A binder for this site has to cover a greasy stretch of helix without offending the charges around it. The target, an Imm5 family immunity protein from Actinomyces, sets leucines, an isoleucine and aromatic rings among arginines and acidic side chains. Every structure here is computed, and every binding verdict is a prediction drawn from a modeled interface, with nothing measured.

The target sequence: ASYRRRIELKMACVRRVQHYWEQHHPGDQRVSQMLDLTQRLVDGRETNTRKALKQAKKFRKDVWTDDSDCSDEDERATDTAYGAVFMVVSACSRDPYTDVTGPETNDIDLLPDSIETSYSCACAETGATNTSRVHQTDVPARRAFWLWYLDEAIPTVLTS

The starting minibinder: MSLKEFIREAQEEAAAEIAEADGEDKEEILADLKEAVENGPTEESLESLYRAFRTVLRLYGDPNTSEDDKEFYRYLFRQIFAIAALEFYEPPN

The binder meets the target mainly through helices 4 and 5. Each trial alters the working design, the best version so far, and is compared with it.

The first change is L76F, where the helix 5 leucine rests against target I154 and L158. Predicted status of L76F: affinity greatly diminished. No reliable bound arrangement emerges, perhaps because the space suits a leucine but cannot take a rigid ring.

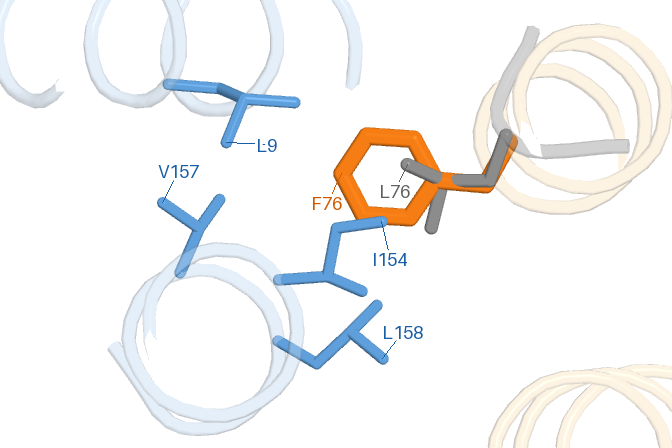
L76F beside target L9, I154, V157 and L158, with the old side chain gray, the new one orange and target residues blue. These views use one predicted model apiece and draw its polar contacts as dashes; the discussion ignores those that don't recur across predictions.

Next comes S45T+R78P. S45, in helix 4, grazes target R143 and L147, while R78, in helix 5, leans on target Y97. The pair probably impairs binding severely. The binder shifts, T45 only brushes L147, P78 only brushes Y97, and binder Q79 loses its hydrogen bond to target Y149. A helix-disrupting proline is the natural suspect, though the changes are not tested separately.

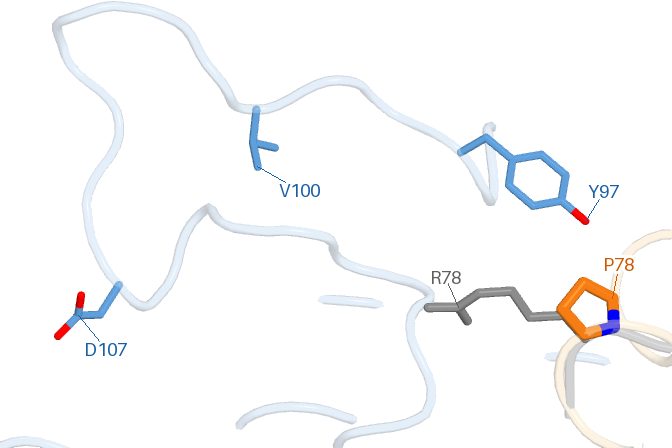
R78P with target Y97, V100 and D107.

L76E puts an acid in place of the leucine lying against target I154 and L158. The modeled complex suggests that it loosens binding drastically. Again no dependable placement is found. Burying a carboxylate among hydrocarbons is costly, so this position seems to care about both shape and greasiness.

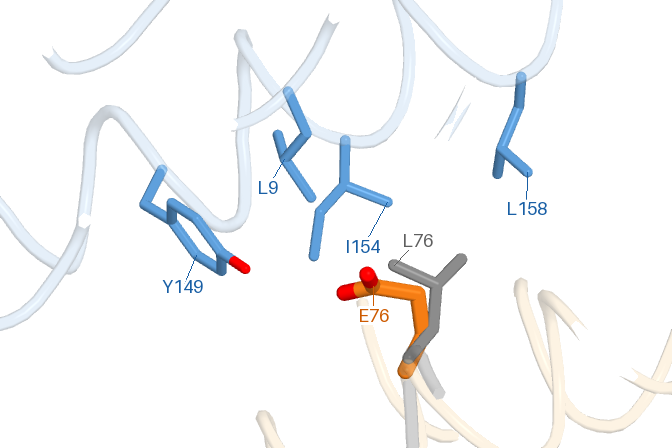
L76E with target L9, Y149, I154 and L158.

S45K lengthens the serine that skims target R143 and L147. Placed in the working design, it is predicted to shift binding unfavorably. The lysine reaches L147 but brings its positive charge close to R143, and that repulsion plausibly outweighs the added packing.

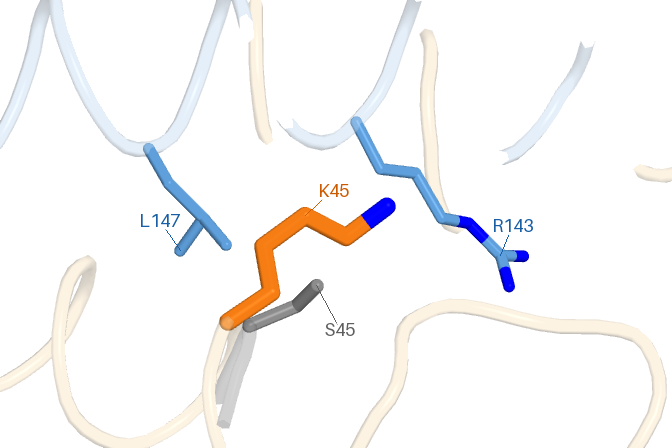
S45K with target R143 and L147.

In D68E+R78Y, the helix 5 aspartate starts out hydrogen bonded to the backbone of target A1 and S2, and the arginine lies against target Y97. Here is the computed call: binding is down. E68 keeps those bonds and adds packing with A1, while Y78 moves to target V100 as the binder repositions. These contacts do not single out a culprit.

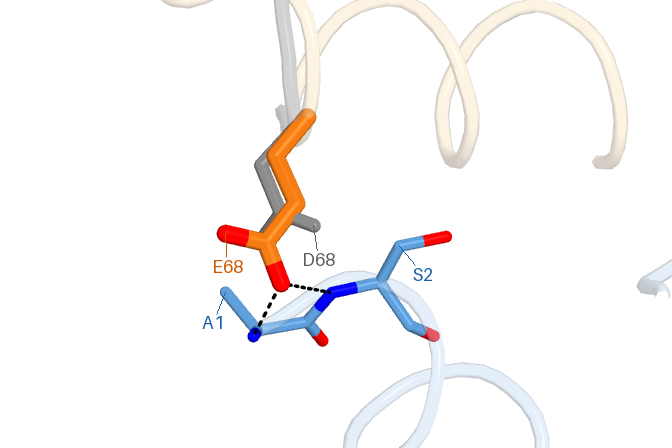
D68E with target A1 and S2.

L59P+R78K replaces a helix 4 leucine that touches target L158, along with the arginine beside target Y97. If the binder undergoes this pair, its complex is expected to form far less readily. K78 keeps Y97 and gains a salt bridge to target D107, but P59 has no lasting contact and the binder moves. Lost packing and a distorted helix could easily swamp the new bridge.

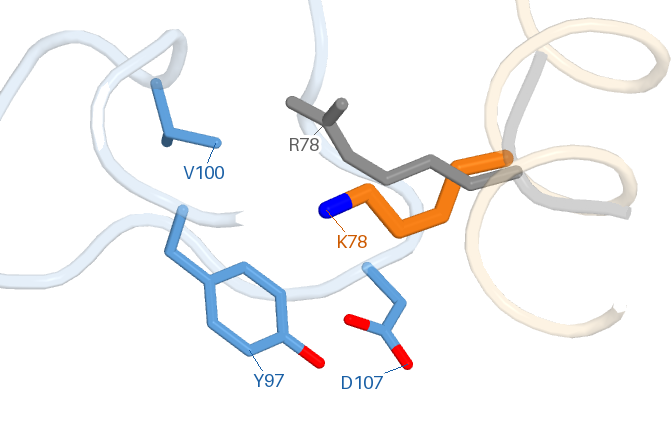
R78K with target Y97, V100 and D107.

L86Y alters a leucine late in helix 5 that sits against target Y119 and W146. Predicted status of L86Y: affinity improved. The tyrosine contacts target L111 instead, the binder settles differently, and its R78 gains a hydrogen bond to target Y97. The benefit may come from the ring or from the resettling. L86Y joins the working design.

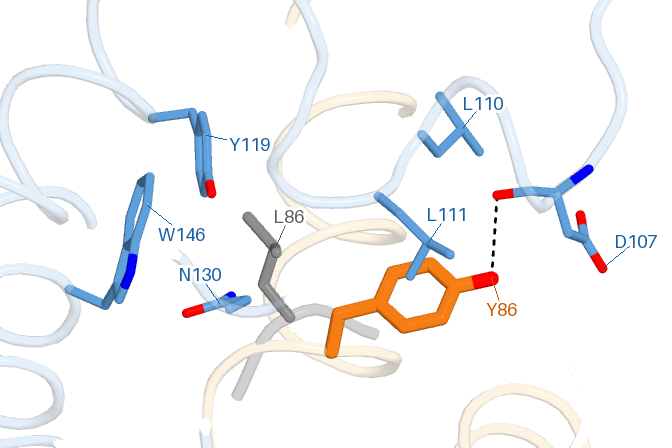
L86Y with target L110, L111, Y119 and W146 among its neighbors.

Q79K changes the helix 5 glutamine that began with hydrogen bonds to target S118 and Y149. It probably makes no real difference to binding. The lysine forms a salt bridge with target E116, bonds to S118 and lies along W146 and Y149. Elsewhere, binder Y75 loses its bond to target K10 and binder E71 leaves target P96, so gains and losses may cancel. Q79 stays.

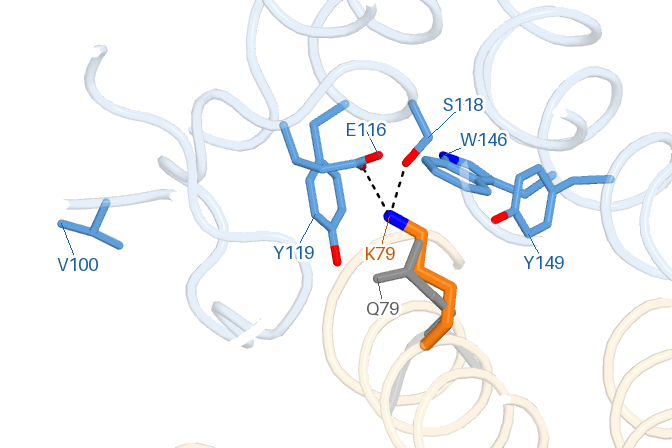
Q79K with target E116, S118, W146 and Y149.

Y86E swaps the tyrosine touching target L111 for an acid. The modeled complex suggests that it does not appreciably change binding. E86 holds no consistent contact, although binder E87 reaches target Y119 and the backbone of binder F88 bonds to target R143. The ring therefore looks dispensable, and the earlier gain may owe more to replacing the leucine. Y86 remains in place.

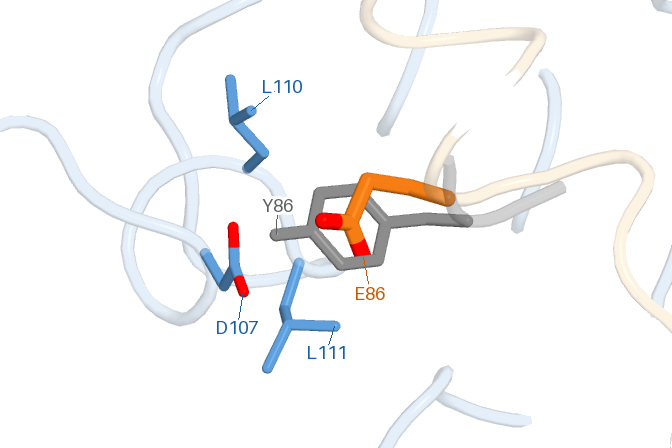
Y86E with target D107, L110 and L111.

E87L concerns the neighboring glutamate, which now hydrogen bonds to target N130 and W146 and rests against the latter's ring. In the working design, it is predicted to move binding in an unfavorable direction. The leucine finds no stable partner, likely because this spot calls for hydrogen bond acceptors that a hydrocarbon cannot supply.

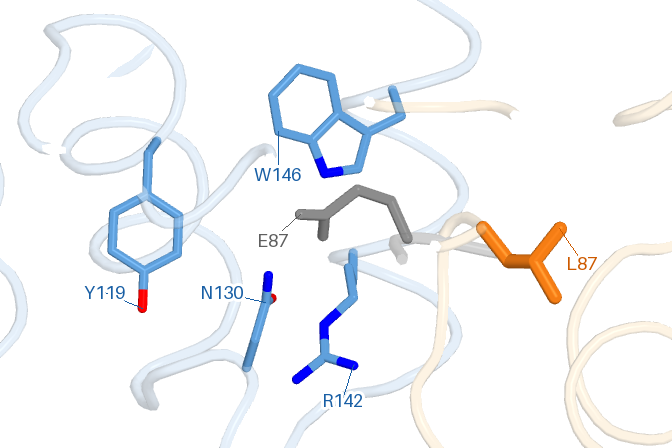
E87L with target Y119, N130, R142 and W146.

D68N neutralizes the aspartate bonded to the backbone of target A1 and S2. The computed call for D68N: binding is flat. Asparagine keeps the S2 bond and packing while giving up A1, so the charge appears unnecessary. The working design retains D68.

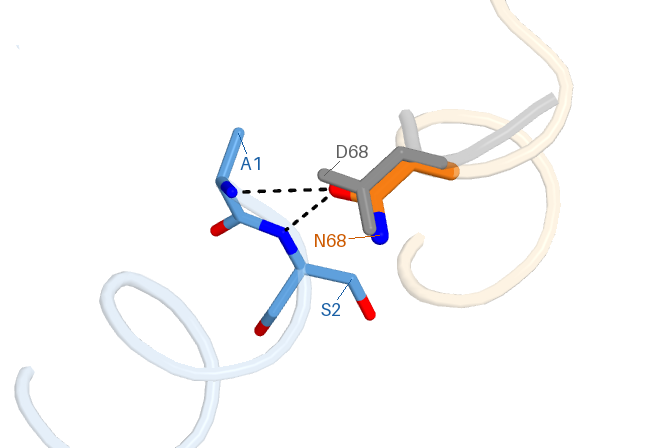
D68N with target A1 and S2.

G40I adds a branched side chain to a loop glycine that now only grazes target R143. With this change, the complex is expected to form more readily. I40 itself makes no persistent target contact, but the binder shifts and its I80 comes against target L150. The effect seems indirect, perhaps through a less flexible loop that seats the helices differently. G40I is carried forward.

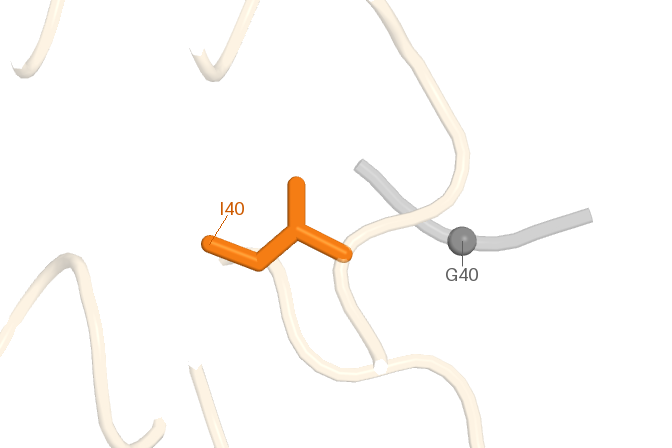
G40I, with no target residue close enough to be drawn.

T55R+A85R introduces arginines at a helix 4 threonine that brushes target L158 and a helix 5 alanine with no regular target contact. Predicted status of the pair: affinity improved. R55 stretches across target P155 and L158, while R85 stays unengaged. The gain comes even though binder Y75 and Q79 lose their bonds to target E116 and S118. Packing by the long stem of R55 is a plausible cause, but neither change is isolated. Both enter the working design.

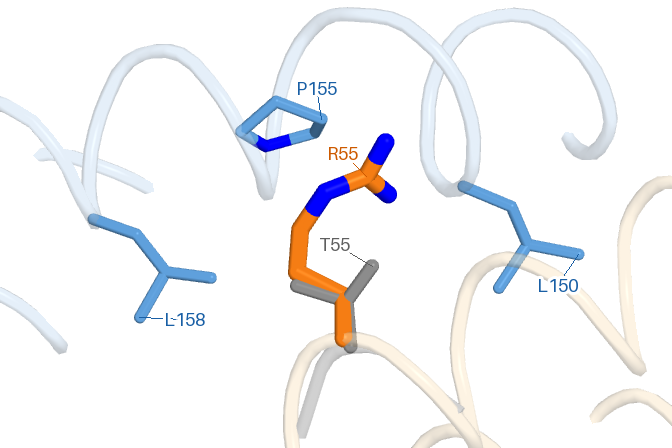
T55R with target L150, P155 and L158.

F72R+E87K changes both ends of helix 5. F72 nestles among target S2, R5, R6, V157 and L158, and E87 now forms a salt bridge with target R142 and a hydrogen bond with W146. Together the changes probably impair binding heavily. No trustworthy complex appears. Each puts a positive charge near target arginine, and either could be responsible.

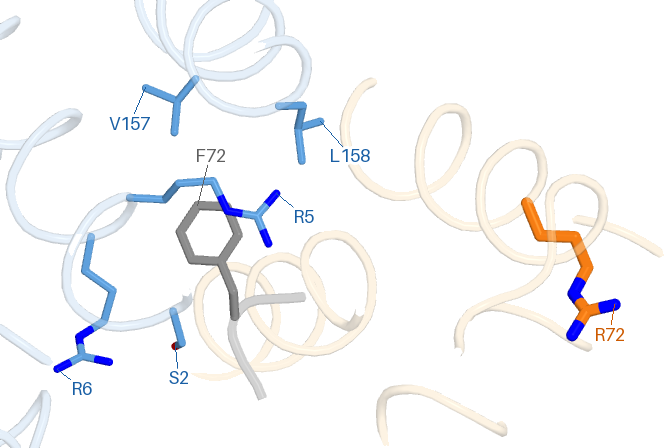
F72R, laid onto the earlier design's pose, with target S2, R5, R6, V157 and L158.

R55Y+E87D replaces the arginine spanning target P155 and L158 and shortens the glutamate that engages target R142 and W146. The modeled complex suggests much looser binding. Y55 keeps the same neighbors, and D87 still touches R142 and W146 but loses the salt bridge and hydrogen bond. Restored bonds from binder Y75 and Q79 do not rescue it. The shorter acid may lack reach, though the tyrosine could share the blame.

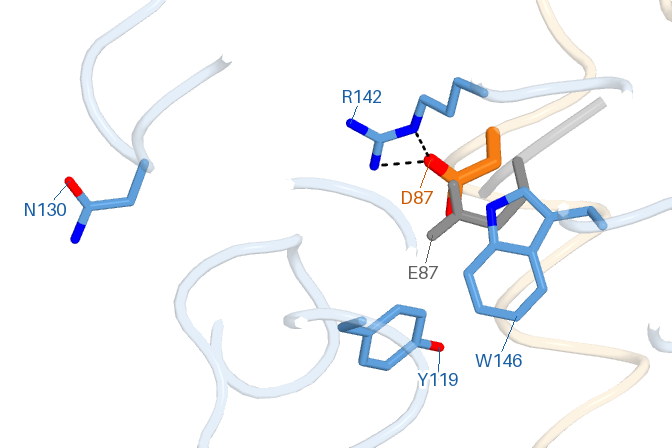
E87D with target Y119, N130, R142 and W146.

E71R reverses the charge of a helix 5 glutamate now resting against target S2. Placed in the working design, it is predicted to leave binding about where it was. The arginine merely skims S2, which suggests a peripheral position with little charge preference. E71 is kept.

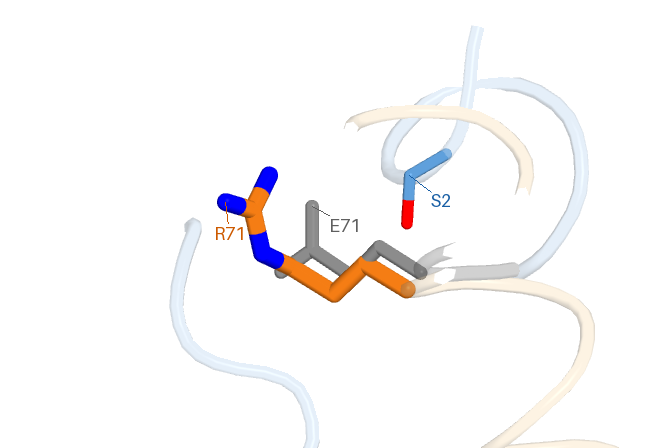
E71R with target S2.

V56A trims a helix 4 valine that has only glancing contact with target L158. Here is the computed call: binding is sharply down. The alanine loses that touch, which hardly explains so large a drop. The valine may support the binder's own helix packing and thereby position its interface residues.

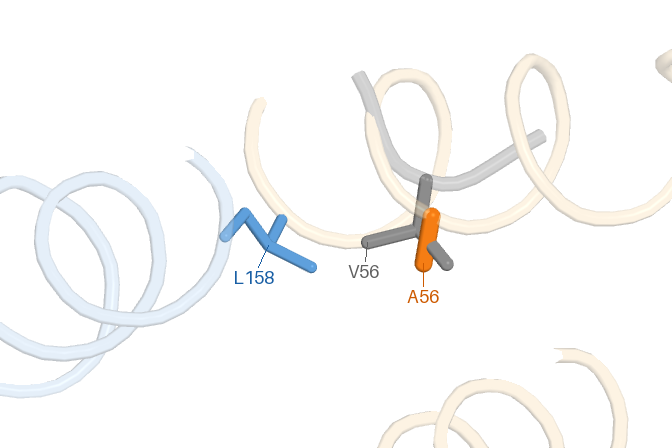
V56A with target L158.

S48A+Q79A removes the hydrogen bonds from helix 4's S48 to target D151 and from Q79 to target Y149. If the binder takes both changes, its complex is expected to form much less readily. It adopts a different binding arrangement, with A48 disengaged and A79 simply touching Y149. These polar side chains may help set the orientation, although their separate contributions are unknown.

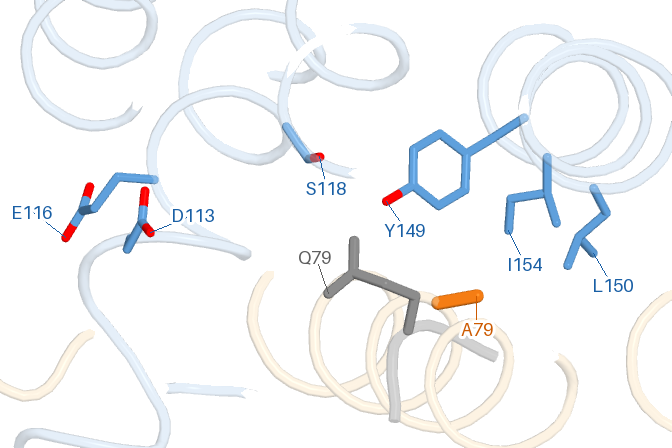
Q79A with target E116, S118, Y149 and L150 among its neighbors.

The best design overall carries G40I+T55R+A85R+L86Y. It has a confidently modeled interface and is predicted to bind far better than the start.

Its sequence: MSLKEFIREAQEEAAAEIAEADGEDKEEILADLKEAVENIPTEESLESLYRAFRRVLRLYGDPNTSEDDKEFYRYLFRQIFAIARYEFYEPPN

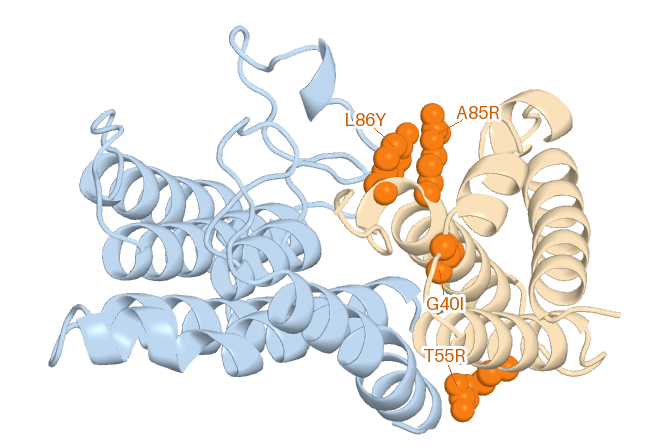
The whole final complex, with the target pale blue, the binder pale orange and side chains that differ from the start as orange spheres.

The predictions favor a well-fitted hydrophobic center. Binder L76 against target I154 and L158 is the clearest case, accepting neither phenylalanine nor glutamate. Binder L59, F72 and Y73 also gather around target L158, while L49, A52, I80, I83 and F88 cover target L150, though most of these go untested. Valine is preferred to alanine at binder position 56, and the models favor isoleucine at 40 and the arginine pair at 55 and 85.

Around that center, the predictions favor polar groups with the right reach: glutamate at binder position 87 for target R142 and W146, serine at 48 for target D151, and glutamine or lysine at 79 near target Y149. Binder positions 68 and 71 look more forgiving, and 86 takes either tyrosine or glutamate. The models argue against prolines in the contact helices, positive charges beside the target's arginines, and stripping the polar side chains from 48 and 79 together.